The target is a Clostridium phage tail terminator family protein.

Target sequence: MLMDIINSISTLIAKKSEATIYIQNIGEGFDRPSFFISNINNGTDDLNRAVINNNIFIQIVYFAPWDNYENVDAENQYNTYDILMSIFKKGYFKVGDRAVKIAQLTGGPRGAEIYLTLNLNITEQKQDDVIESPMANEVLLNLKGGLSDGIA

Starting nanobody, numbered sequentially along the chain: QVQLQESGGGLVQAGGSLRLSCAVSGSFSSIYATGWYRQAPGKQREFVASIKSDGRTNYRDSVKGRFTISRDNAKNTVYLQMNSLKPEDTAVYYCNAEELINKEYKIIYVYWGQGTQVTVSS

All structures and binding effects here were computed, and none has been tested experimentally.

## Mutant 1: Y105D

Y105D, in the nanobody's CDR3 loop, was predicted to be harmful. It replaced an aromatic ring with a short acidic side chain, but neither version docked reliably, so contacts could not explain the decline.

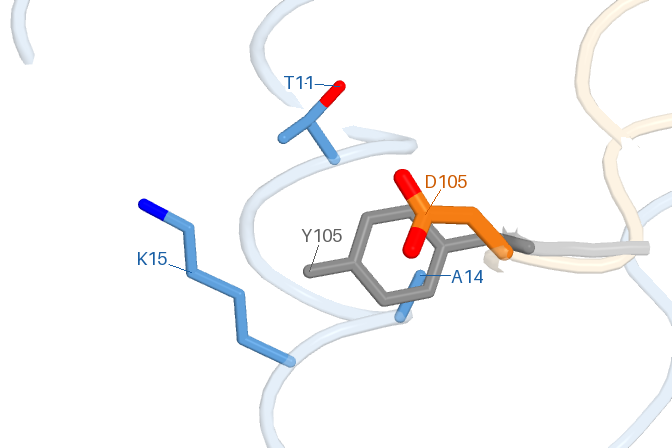
Y105D near target Thr11, Ala14 and Lys15, with the old side chain gray, the new one orange and target residues blue. In every panel, a dashed line is a polar contact in that particular model; the text goes by what most predictions agree on, which may be fewer bonds.

## Mutant 2: Y105K

Placing a positive charge there with Y105K was also predicted to be harmful. Docking remained uncertain, although the cost of either charge suggested a preference for tyrosine's neutral ring.

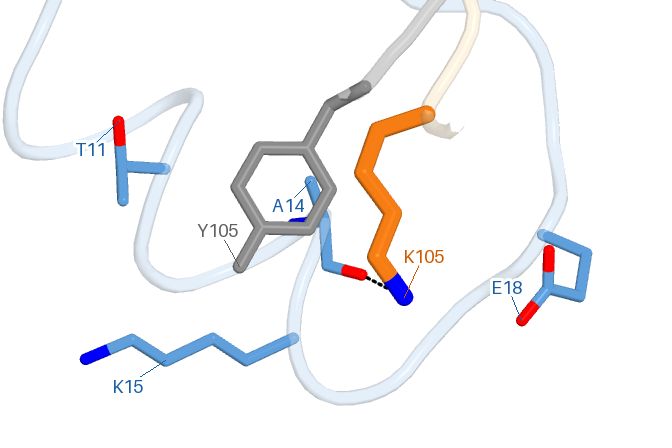
Y105K near target Thr11, Ala14, Lys15 and Glu18.

## Mutant 3: I107V

For I107V, also in CDR3, the prediction was harmful. Valine is one carbon smaller and may have offered too little nonpolar surface, but there was no dependable pose to confirm this.

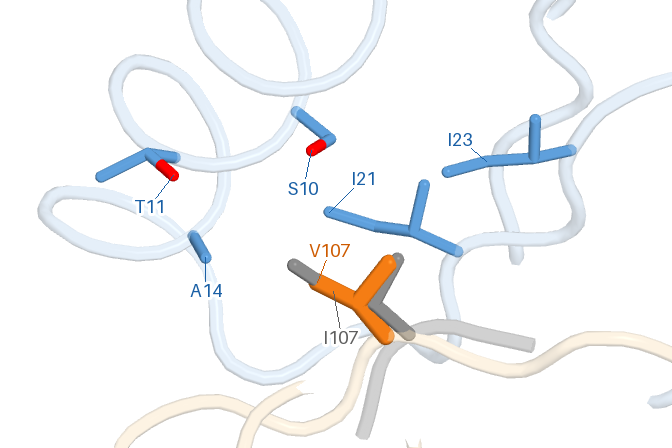
I107V near target Ser10, Ala14, Ile21 and Ile23.

## Mutant 4: I108S and Y109E

Together, I108S and Y109E were predicted to be harmful. They made two bulky CDR3 residues smaller and more polar. The binding position stayed unresolved, and neither mutation could be blamed individually.

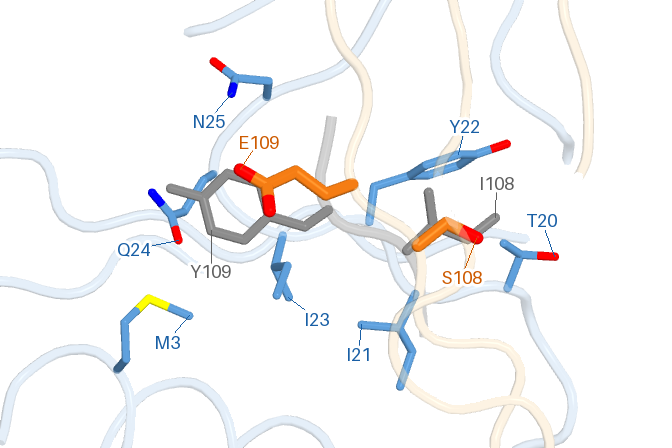
I108S and Y109E near target Met3 and Thr20 through Asn25.

## Mutant 5: Y109D

Y109D was predicted to be helpful and became the working design. A credible pose emerged, with the binder's Asp109 resting against target Ile23 and hydrogen bonding to Gln24. The short carboxylate probably suited glutamine's amide, helping to locate CDR3 at the end of a target strand.

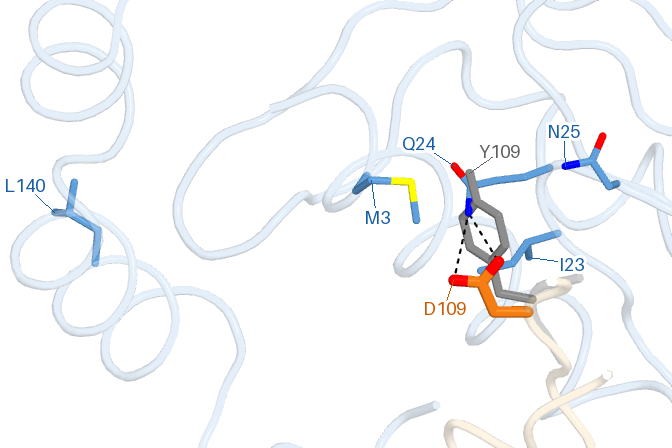
Y109D near target Met3, Ile23 and Gln24.

## Mutant 6: K106R and I107F

The CDR3 pair K106R and I107F was predicted to be very harmful. The binder's Lys106 had lain against target Thr20, paired backbones with Ile21 and formed a salt bridge with Asp31, while its Ile107 packed against Ser10 and Ile21. The mutant had no reliable pose, perhaps because one or both larger side chains crowded the strand pairing.

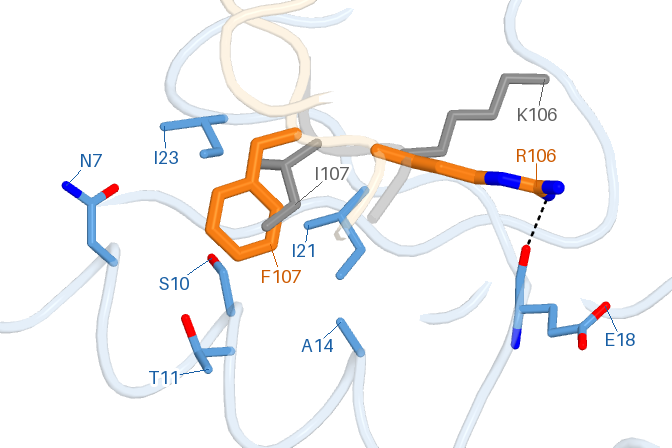
K106R and I107F near target Ser10, Ala14, Ile21 and Ile23.

## Mutant 7: E98L

E98L, at the base of CDR3, was predicted to be very helpful and was carried forward. The binder's Glu98 had grazed target Tyr22, and leucine lightly touched both Tyr22 and Ile26. Removing a charge beside these hydrophobic residues plausibly let the nanobody settle differently.

In the shifted pose, framework Phe47 gained a backbone hydrogen bond with target Glu28 and packed against Gly29, while framework Arg60 formed a salt bridge with Glu28. The binder gave up Lys106's salt bridge to Asp31 and Val110's contact with Asn25.

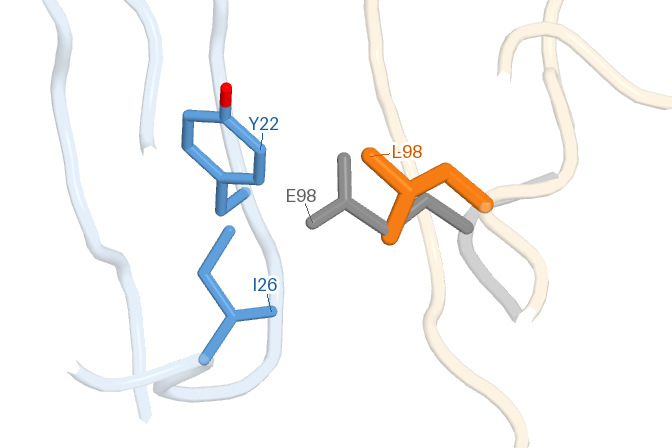
E98L near target Tyr22 and Ile26.

## Mutant 8: V110P

V110P, late in CDR3, was predicted to be harmless but no improvement, so valine stayed. Proline, similarly small and nonpolar, kept valine's packing against target Gln24 and Ile26. Elsewhere in the binder, Trp112 reached Ile26 while Ile101 left Ile23, possibly an even trade.

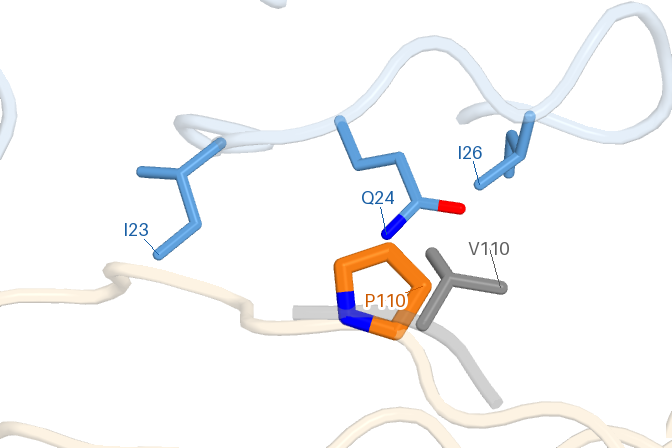
V110P near target Ile23, Gln24 and Ile26.

## Mutant 9: K106S

Shortening a CDR3 side chain with K106S was predicted to be very harmful. Serine retained lysine's contact with target Thr20 and its backbone bond to Ile21. However, the pose moved, separating binder Ile101 from target Ile23 and binder Tyr105 from Thr11. Lysine may have helped position the loop, though its direct contacts did not show how.

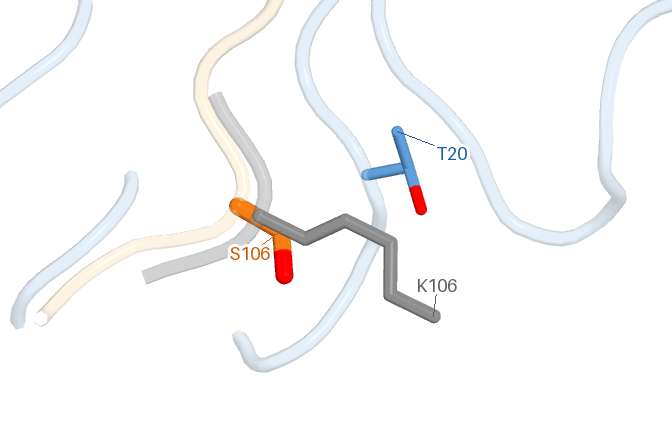
K106S near target Thr20, with the old binder laid onto the new pose.

## Mutant 10: L98H and K106Q

Combining L98H and K106Q in CDR3 was predicted to be very harmful. Docking became uncertain, leaving no dependable counterpart to Leu98's light contact with target Tyr22 and Ile26 or Lys106's hold on Thr20 and Ile21. Added polarity at 98, lost charge at 106, or both could have been responsible.

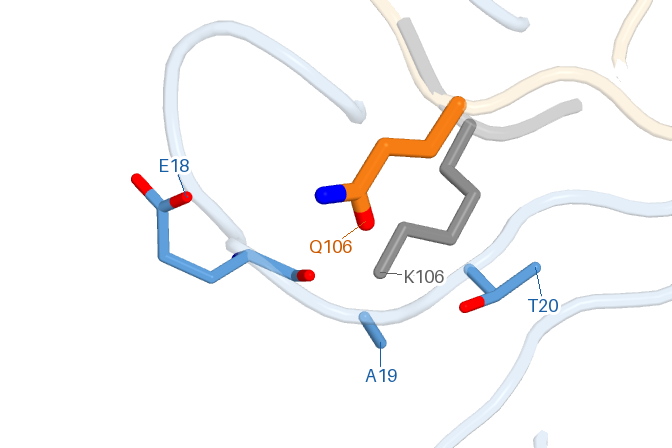
K106Q near target Glu18, Ala19 and Thr20.

## Mutant 11: R56D and E104Y

R56D in CDR2 and E104Y in CDR3 were jointly predicted to be helpful, and both entered the working design. Neither position touched the target consistently before or after, so contacts did not explain the gain. Altered charge distribution or loop shape may have contributed.

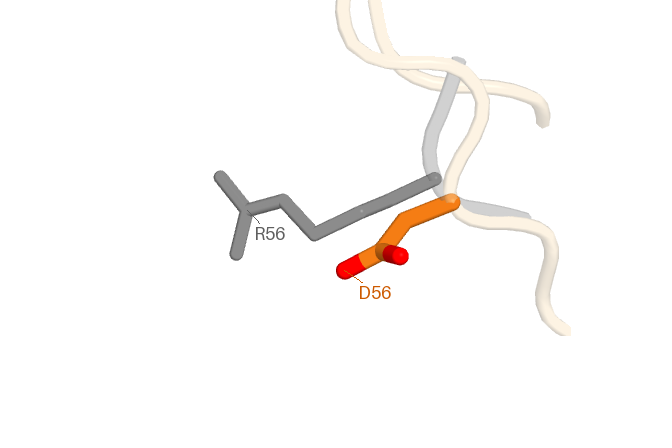
R56D, with no target residue close enough to draw.

## Mutant 12: K106L and I108L

With K106L and I108L in CDR3, the predicted effect was very harmful. The binder's Ile108 had packed against target Thr20 and Tyr22 and made backbone hydrogen bonds with Ile21 and Ile23, extending the pairing begun by Lys106. The mutant could not be placed reliably. Isoleucine's branching near the backbone favors strands, so leucine may have loosened this pairing, but losing lysine could also account for the result.

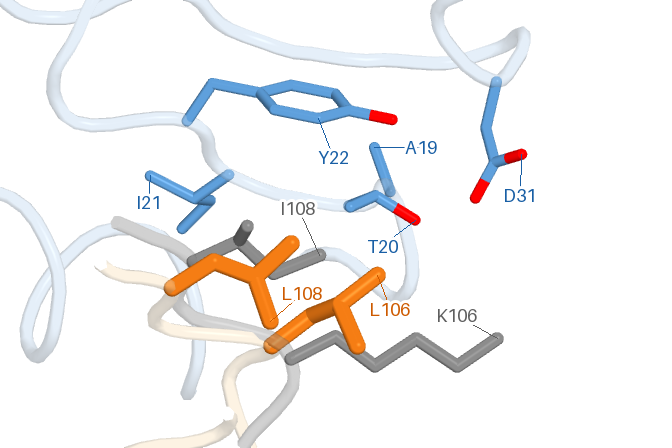
K106L and I108L near target Thr20, Ile21 and Tyr22, with the mutant laid onto the earlier pose.

## Mutant 13: K52R and Y105E

K52R in CDR2, combined with Y105E in CDR3, was predicted to be very harmful. The binder's Lys52 had formed a salt bridge with target Asp31, and its Tyr105 had covered Thr11, Ala14 and Lys15 on a helix. No convincing pose remained. Arginine preserved the charge whereas glutamate removed the ring, making Y105E the likelier cause, though it was not tested alone.

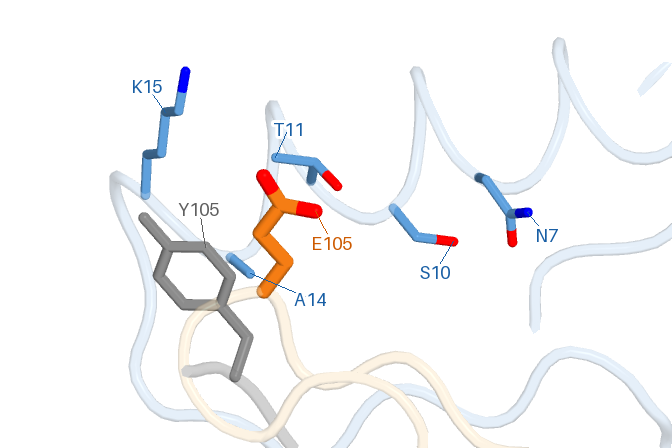
Y105E near target Thr11, Ala14 and Lys15, with the mutant laid onto the earlier pose.

## Mutant 14: V110P

Introduced into the working design that now carried Asp56 and Tyr104, V110P was predicted to be very harmful. Proline contacted target Asn25 instead of valine's partners, Gln24 and Ile26, and the pose shifted. Binder Tyr37 and Trp112 gained packing against target Glu28 and Gly27, respectively, but binder Tyr32 lost its hold on Asp31 and Phe47 lost its backbone bond with Glu28. Proline's rigidity apparently made its effect depend on the surrounding sequence.

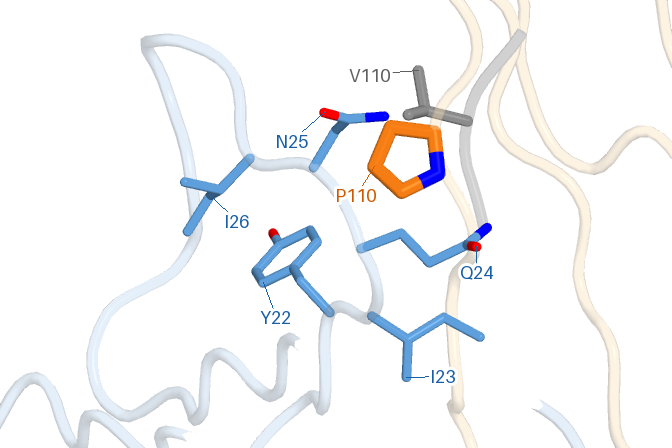
V110P near target Gln24, Asn25 and Ile26.

## Mutant 15: D109Y and V110P

Pairing D109Y with V110P in CDR3 was predicted to be helpful, and both were kept. The restored Tyr109 gave up aspartate's hydrogen bond to target Gln24 but packed against Met3 as well as Ile23. Pro110 kept only valine's Ile26 contact, and binder Ile107 took over from Ile101 in touching Ile23.

Since proline alone had been harmful in this background, tyrosine made the difference beside it, probably by reaching the hydrophobic Met3. Whether tyrosine would have helped here without proline was not tested.

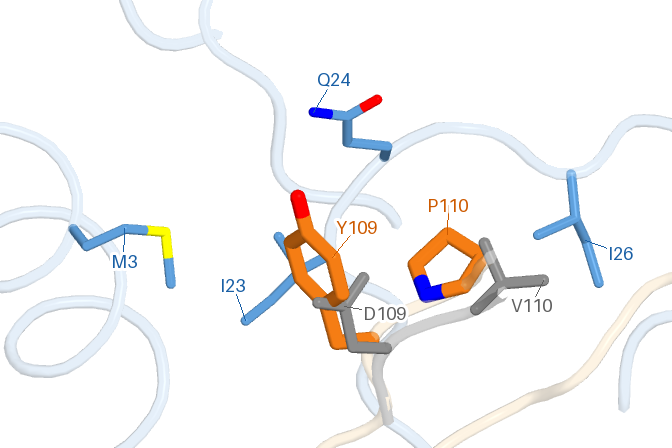
D109Y and V110P near target Met3, Ile23, Gln24 and Ile26.

## Mutant 16: I107L

I107L was predicted to be harmful. At this CDR3 position, leucine kept isoleucine's packing against target Ser10 and Ile21 but lost Ile23. With size unchanged, the result suggested that isoleucine's shape better fitted the space between helix and strand.

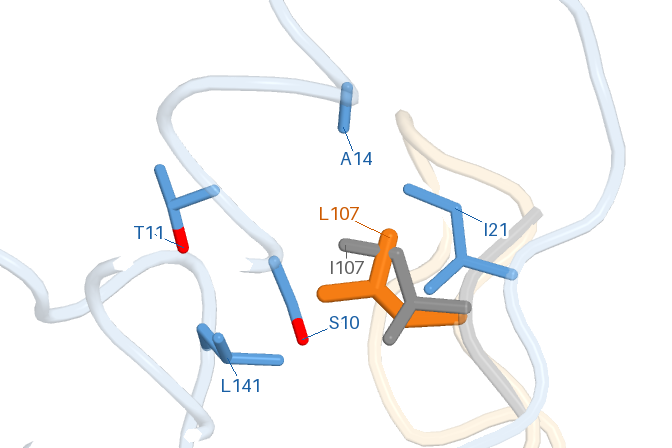
I107L near target Ser10 and Ile21, with the old binder laid onto the new pose.

## Mutant 17: Y105W and I107L

Y105W and I107L, both in CDR3, were predicted to be very harmful together. Tryptophan kept tyrosine's contacts with target Thr11 and Ala14 but lost Lys15, while Leu107 this time retained Ser10, Ile21 and Ile23. The larger penalty than for I107L alone suggested that the bigger ring fitted the helix poorly.

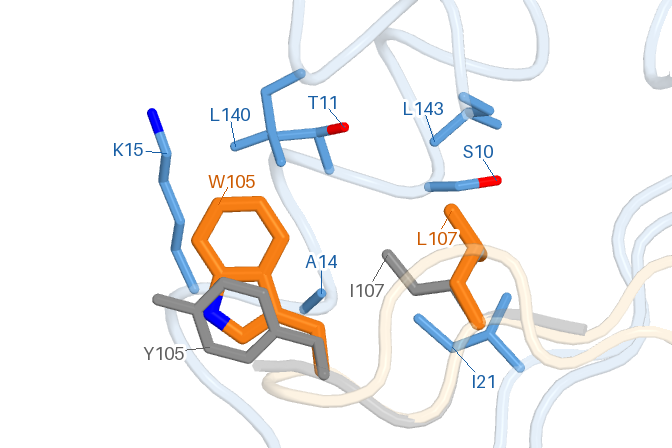
Y105W and I107L near target Ser10, Thr11, Ala14, Lys15 and Ile21, with the old binder laid onto the new pose.

## The final design and the target's preferences

Mutant 15 was the best design, with a confidently modeled interface and much better predicted binding than the start. It carried R56D, E98L, E104Y and V110P, with position 109 back at tyrosine.

Final sequence: QVQLQESGGGLVQAGGSLRLSCAVSGSFSSIYATGWYRQAPGKQREFVASIKSDGDTNYRDSVKGRFTISRDNAKNTVYLQMNSLKPEDTAVYYCNALELINKYYKIIYPYWGQGTQVTVSS

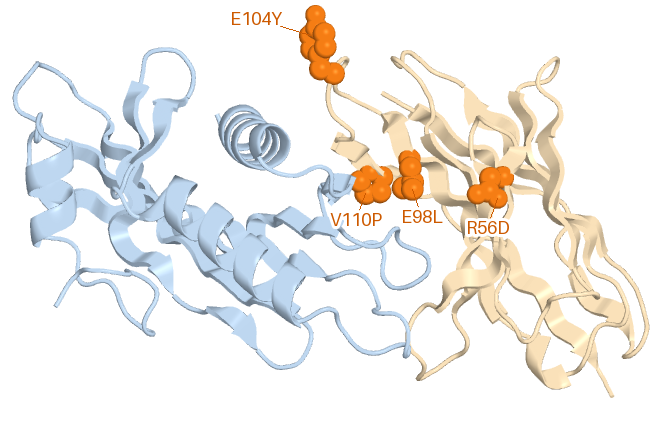
The final complex, with the target pale blue, the binder pale orange and side chains that differ from the start as orange spheres.

The predictions favored a CDR3 that paired with the target strand from Thr20 to Ile23, using lysine at binder position 106 and isoleucine at 108. Beside these, they favored tyrosine at 105 against the helix and isoleucine at 107 between helix and strand. Nonpolar Leu98 suited target Ile26, and Tyr109 with Pro110 covered Met3, Ile23 and Ile26.

The target's acidic loop residues were also engaged: Asp31 by binder Tyr32 and Lys52, and Glu28 by framework Tyr37, Phe47 and Arg60. These binder residues were never varied individually, so their side chain requirements remained less certain.

The models argued against a charge or a larger ring at 105, replacing Lys106, reshaping Ile107, or an acid at 98. Proline at 110 was favored only alongside Tyr109.